Side-chain swaps in a minibinder against 2'-5' RNA ligase

The target is 2'-5' RNA ligase, with the sequence: MGDVVSIELLLDDETQGSVRADWEHLARAGHSSLAAHTAPSNRPHITVLVRQSLPLVDFASASALLPVRVMLGTPIVFEHGDRGVLARPVVLDEALLAVYNAVRAAVPPGEDAPHTDPDSWTPHVTLARRLRLASLDDARALLGPERVGWAVGLRRGDSRTRTVTTFG

The starting design is an 86-residue minibinder: MSEEERKIKLSKRLLRRALRYLKAAAKSSPEALRSALRRFYSVHSERIHGNPELKKFFVKKFKKKLKKSLKKDPKFRKLYKKYLLR

Nothing here is measured in the laboratory: both the structures and the effect of each swap are computational predictions.

The first mutant carries S28->L in the binder's first helix, and its predicted affinity is lower than that of the start. Leucine replaces a small hydroxyl side chain with a larger hydrophobic one, but neither design is placed reliably on the target, so no particular contact can be blamed. The start remains the current lead.

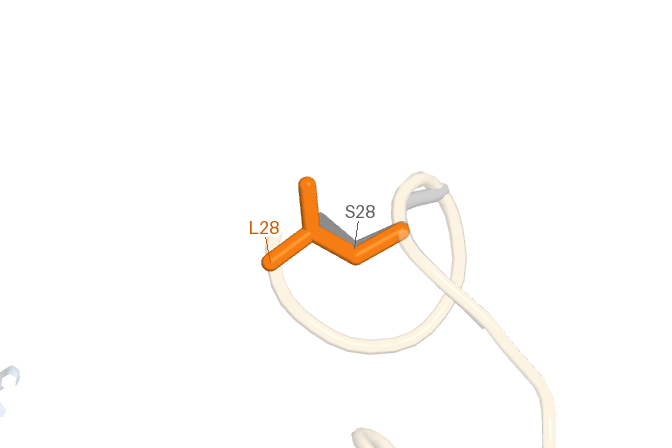
S28->L, with the old binder laid onto the new pose, the old side chain gray and the new one orange; target residues, blue in the close-ups, are too distant to appear here. Throughout, dashed lines are the polar contacts of just the one model drawn; the text goes by what most predictions agree on, which may be fewer bonds.

With A32->Y in the second helix, predicted affinity is lower. A tyrosine ring needs much more room than a methyl group and may not fit, although the binding mode is too uncertain to confirm this.

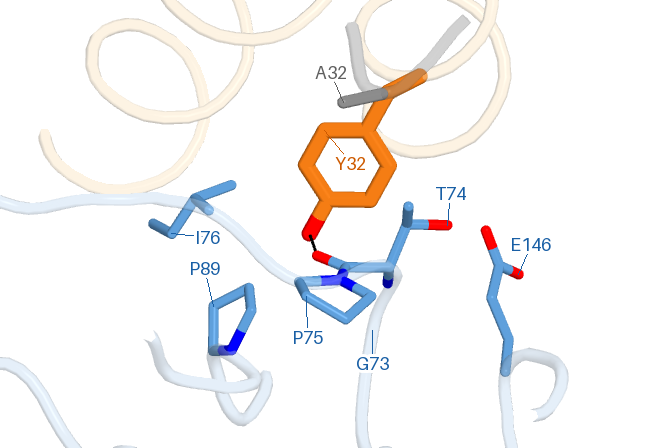
A32->Y beside target residues G73 to I76, P89 and E146.

R39->V, also in the second helix, leaves predicted affinity essentially unchanged. A long cation gives way to a short hydrocarbon, with no dependable contacts to compare, and the swap is not kept.

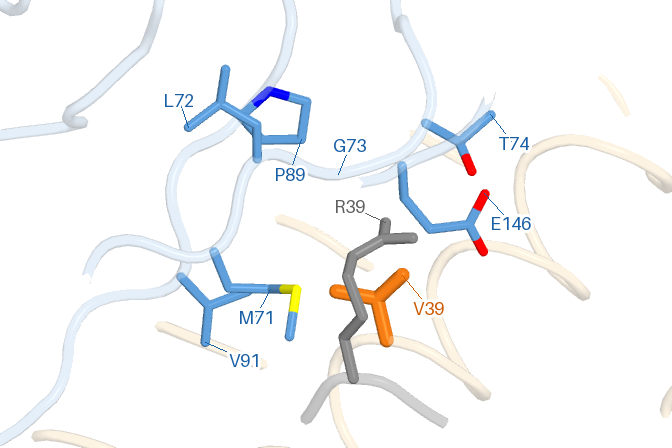
R39->V among target residues including M71, V91 and E146.

The first-helix swap A25->K lowers predicted affinity. Lysine adds length and charge to an already basic helix, and either could be a burden, but the unsettled complex cannot distinguish them.

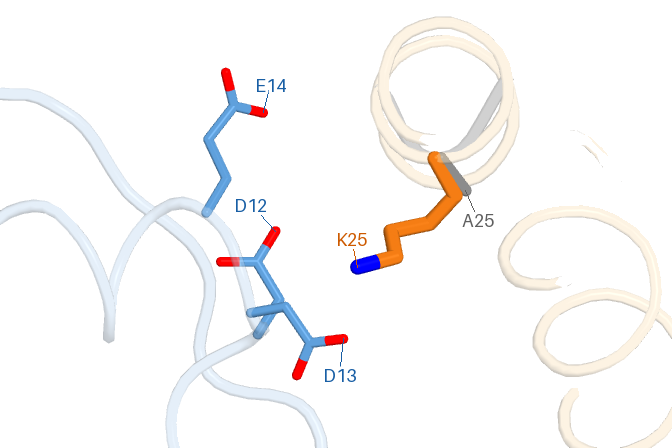
A25->K with target D12, D13 and E14, the old binder laid onto the new pose.

For L14->Q, earlier in that helix, predicted affinity is again lower. Glutamine is polar and close to leucine in size, which suggests that hydrophobic character matters here, though no trustworthy contacts support the inference.

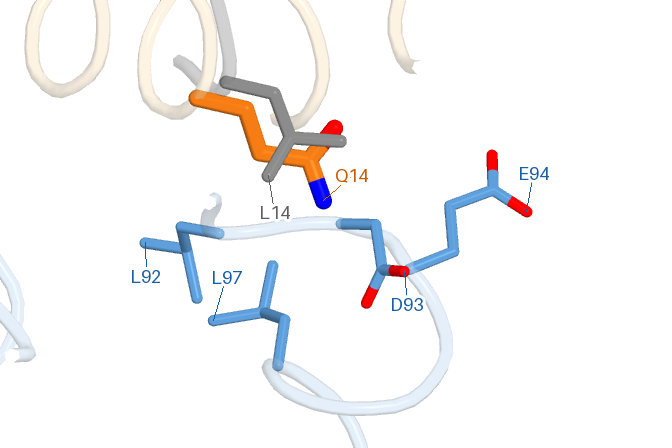
L14->Q next to target L92, D93, E94 and L97.

Y21->S in the first helix also gives lower predicted affinity. The aromatic ring may supply a packing surface that serine cannot, but the binder's placement is uncertain with either residue.

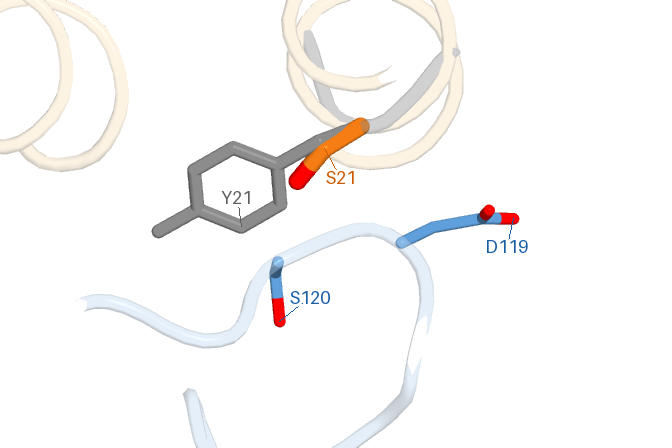
Y21->S with target D119 and S120, the old binder laid onto the new pose.

The neighbouring swap R20->A gives higher predicted affinity, and this mutant becomes the current lead. The binder now adopts a well-defined position on the target, yet A20 has no consistent partner there. The gain therefore seems to come from removing the arginine, which may crowd or repel the binder's own R17, one helical turn away.

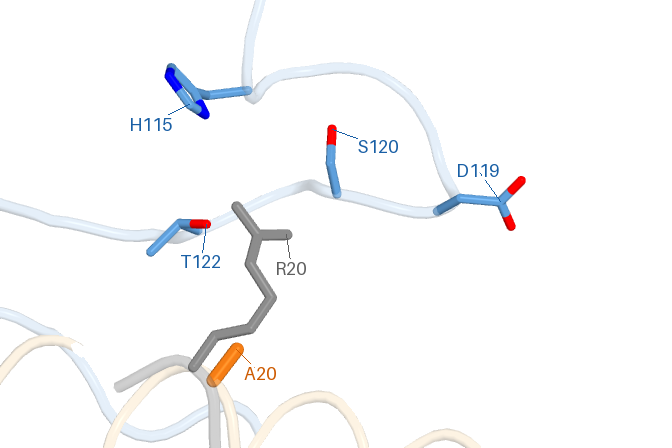
R20->A near target H115, D119, S120 and T122.

On this background, a mutant combining A25->K and S28->L in the first helix with R39->K and S42->G in the second has lower predicted affinity. In the current lead, binder S28 rests against target I76 and hydrogen-bonds to the backbone of V77, while binder R39 lies across target M71 and V91 and forms a salt bridge with E146. Binder A25 and S42 just graze target I76 and M71, respectively. The mutant has no reliable placement. Leucine cannot reproduce a hydroxyl's hydrogen bond and glycine tends to loosen helices, but the loss cannot be assigned to one swap.

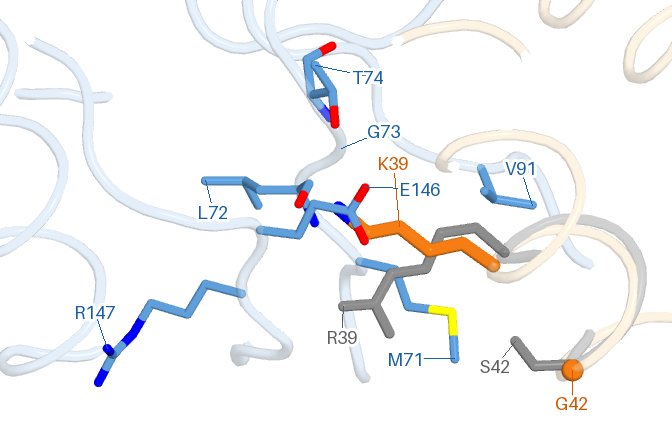
R39->K and S42->G, laid onto the earlier design's pose, with target residues including M71, V91 and E146.

Together, R13->A and A25->V in the first helix and A32->Q and R47->K in the second make predicted affinity far lower. Beforehand, binder R47 forms a salt bridge with target E94, and the other contacts are light: binder R13 with target P118, A25 with target I76, and A32 with target T74 to I76. Afterwards the binding mode is undefined. Enlarging both alanines near target I76 may crowd that strand, and lysine may pair less well with the glutamate, but these effects are not separated.

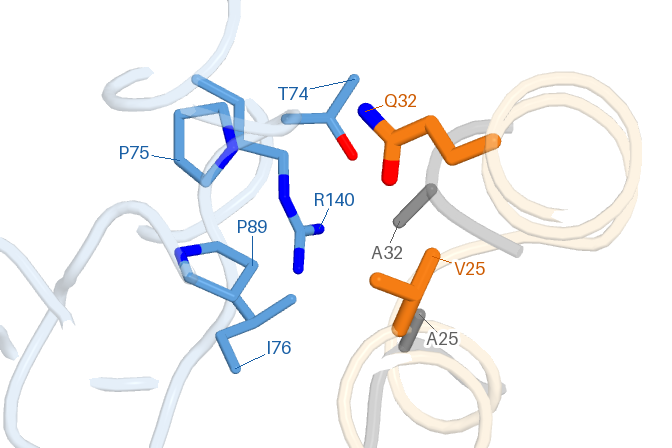
A32->Q and A25->V with target T74, P75, I76, P89 and R140.

Predicted affinity is far lower with S28->D alone. Serine's contact with target I76 and its bond to the V77 backbone give way to an uncertain complex. If the hydroxyl donates its hydrogen to a backbone carbonyl, aspartate is a poor substitute: its carboxylate cannot donate and is costly to remove from water.

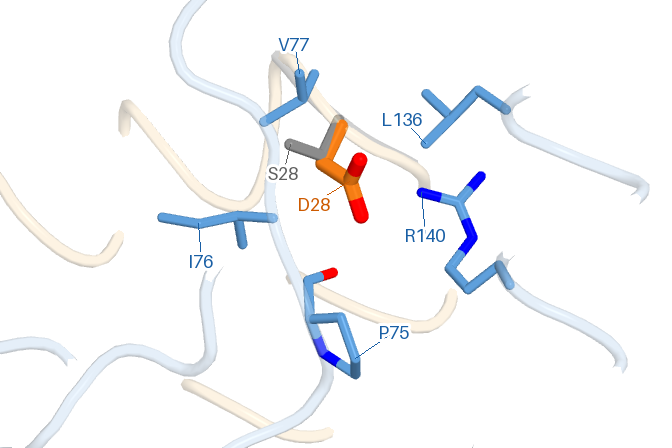
S28->D, laid onto the earlier design's pose, with target P75, I76, V77, L136 and R140.

At the same position, S28->W results in lower predicted affinity. The binder again loses its defined placement, probably because the indole is too large for the space that serine occupies against target I76 and V77. This agrees with the leucine result.

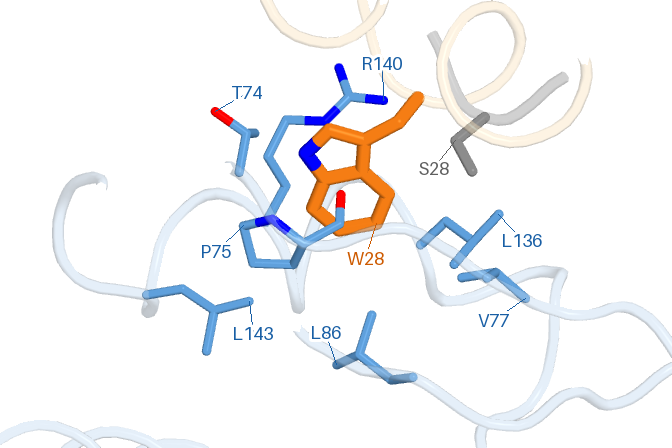
S28->W among target residues including P75, V77, L136 and R140.

The second-helix swap F40->V makes predicted affinity far higher, and it joins R20->A in the current lead. Phenylalanine and valine both merely brush target V91, so direct contact does not explain the gain. Elsewhere, binder Y21 comes to rest against target V90, which suggests that the smaller side chain lets the helices settle more favorably on the target.

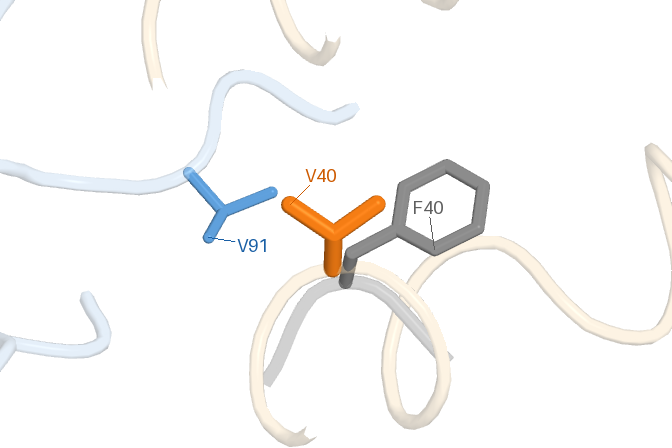
F40->V beside target V91.

The next mutant carries L14->M and S28->G in the first helix and S35->N and H44->I in the second, and its predicted affinity is far lower. All the replaced residues engage the target in the current lead. Binder L14 nestles against target L92, D93, E94 and L97, and binder S28 holds the target strand at I76 and V77. Binder S35 hydrogen-bonds to target T74 and E146, and binder H44 to the backbone of target L92. Glycine and isoleucine have no polar side-chain groups, which may help explain why the mutant cannot be placed reliably, although no swap is isolated.

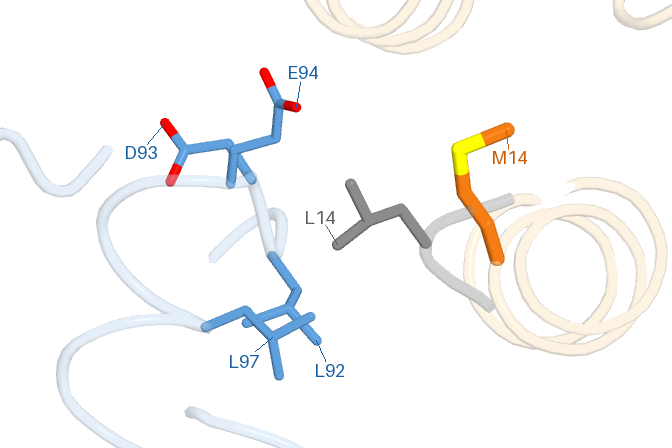
L14->M, laid onto the earlier design's pose, with target L92, D93, E94 and L97.

S29->I, in the loop between these helices, lowers predicted affinity. Serine only skims target R140, whereas isoleucine packs against it. Binder R17 also gains a hydrogen bond to the backbone of target D119, and binder R39 gains contact with target V91. These additions do not account for the decline; a branched hydrophobic residue may simply suit the turn less well.

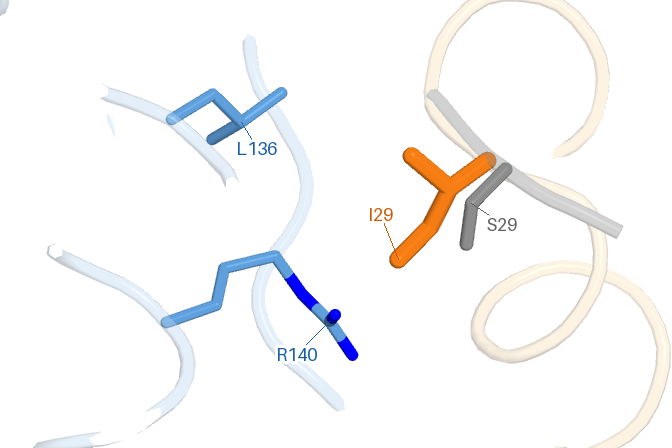
S29->I with target L136 and R140.

Predicted affinity holds about level with R17->S in the first helix, so the current lead stands. Arginine lies against target L92 and S120 and hydrogen-bonds to T122 and the backbones of S120 and W121. Serine keeps only the L92 contact, while binder A24 and R39 gain packing against target F78 and V91, respectively. Either the new packing compensates, or the lost bonds contribute little net energy.

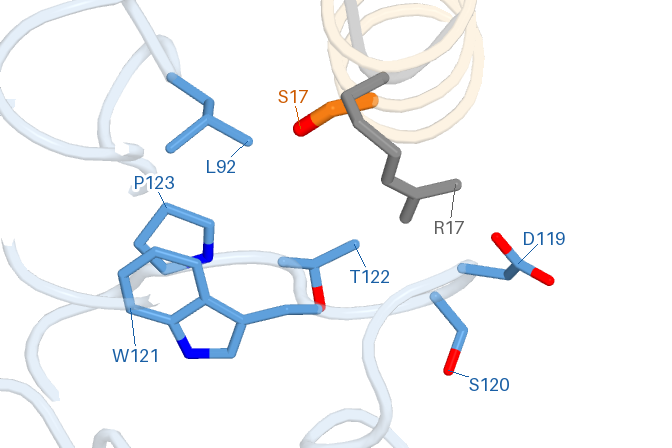
R17->S facing target L92 and D119 to P123.

Combining L14->M in the first helix, S29->G in the loop, and S35->R and R39->L in the second helix gives far lower predicted affinity. In the current lead, target E146 accepts a hydrogen bond from binder S35 and pairs with binder R39. Leucine cannot form that salt bridge, and arginine may be too long to replace the serine. Methionine also reshapes the side chain facing target L92 and L97, and glycine makes the loop near target R140 more flexible. With the mutant's placement unresolved, any of these could contribute.

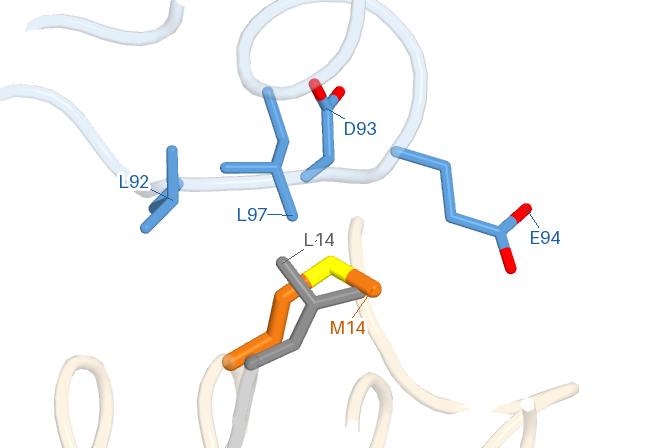
L14->M alongside target L92, D93, E94 and L97.

The reversion A20->R has lower predicted affinity than the current lead. Where alanine has no lasting contact, arginine reaches target S120 and T122 only marginally. Binder R17 gains a bond to the backbone of target D119 but loses its bond to T122, and binder R13 loses its packing against target L97. This fits the idea that arginines at binder positions 17 and 20 compete for one target loop.

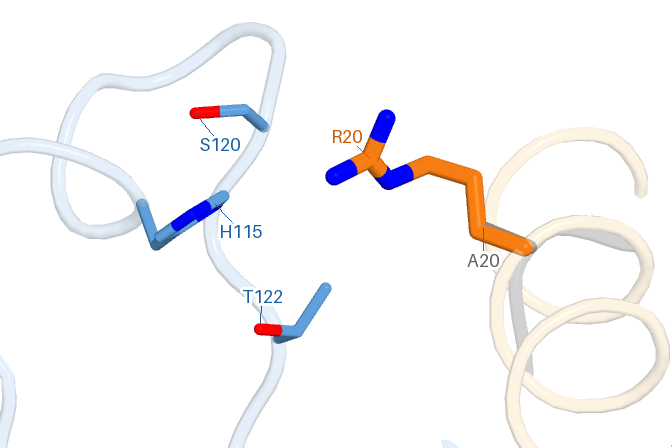
A20->R near target H115, S120 and T122.

A mutant with R17->S, A20->R, A24->I and S28->T, all along the first helix, has higher predicted affinity and becomes the current lead. Binder S17 retains contact with target L92, while R20 takes over the loop that R17 vacates, lying against target S120 and hydrogen-bonding to the backbones of D119, S120 and W121. Binder I24 packs against target I76 and F78, which alanine scarcely reaches. Binder T28 preserves serine's contact with target I76 and its bond to the V77 backbone, and adds packing against V77 and R140.

The surrounding interface shifts as well. Binder L10 meets target L97, binder R13 moves its hydrogen bond from the backbone of target P118 to N101, binder Y21 exchanges target V90 for I76, and binder V43 leaves target M71. Since R17->S alone is neutral and A20->R alone is unfavorable, the gain plausibly comes from their pairing, from the fuller packing of I24 and T28, or from both.

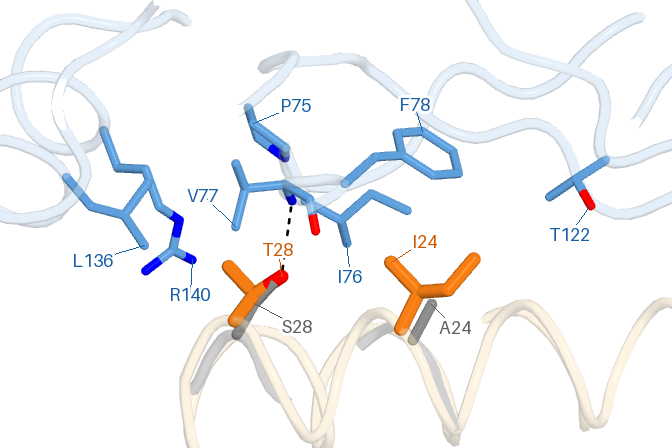
S28->T and A24->I with target residues including I76, V77, F78 and R140.

This mutant is the best design overall, with far higher predicted affinity than the start. It carries R17->S, A24->I, S28->T and F40->V, with position 20 back to its original arginine: MSEEERKIKLSKRLLRSALRYLKIAAKTSPEALRSALRRVYSVHSERIHGNPELKKFFVKKFKKKLKKSLKKDPKFRKLYKKYLLR

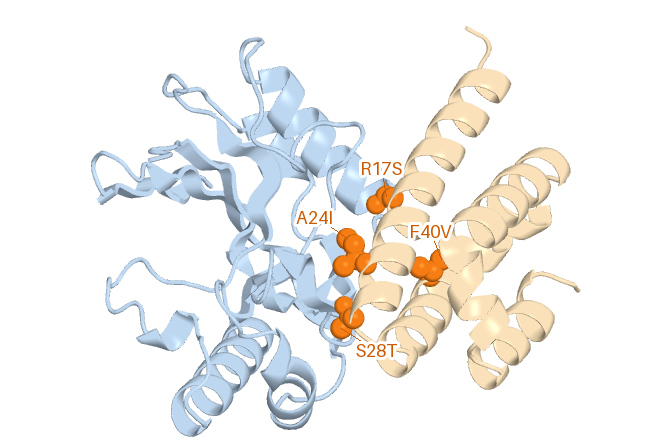
The whole final complex, with the target pale blue, the binder pale orange and the side chains that differ from the start as orange spheres.

For this target, the predictions favor a binder helix that lays nonpolar side chains across two patches. Binder L10 and L14 cover the target region from L92 to L97, while binder Y21 and I24 cover target I76, F78, P89 and V91, assisted by V43 from the second helix. Binder position 28 is best served by a small hydroxyl residue, serine or threonine, that can bond to the backbone of target V77. The target loop around S120 appears to suit a single arginine, from binder position 17 or 20, with a small residue at the other.

On the second helix, the favored designs keep S35 and R39 for target E146, H44 for the backbone of target L92, and R47 for target E94. The support for these is mainly structural, since they are varied only in groups, apart from one neutral swap of R39 in the starting design. Valine is strongly preferred to phenylalanine at binder position 40, despite its slight contact with the target. The predictions argue against bulk or negative charge at binder position 28, polar replacements for L14 and Y21, larger residues in place of A25 and A32, isoleucine at loop position 29, and arginines at both 17 and 20.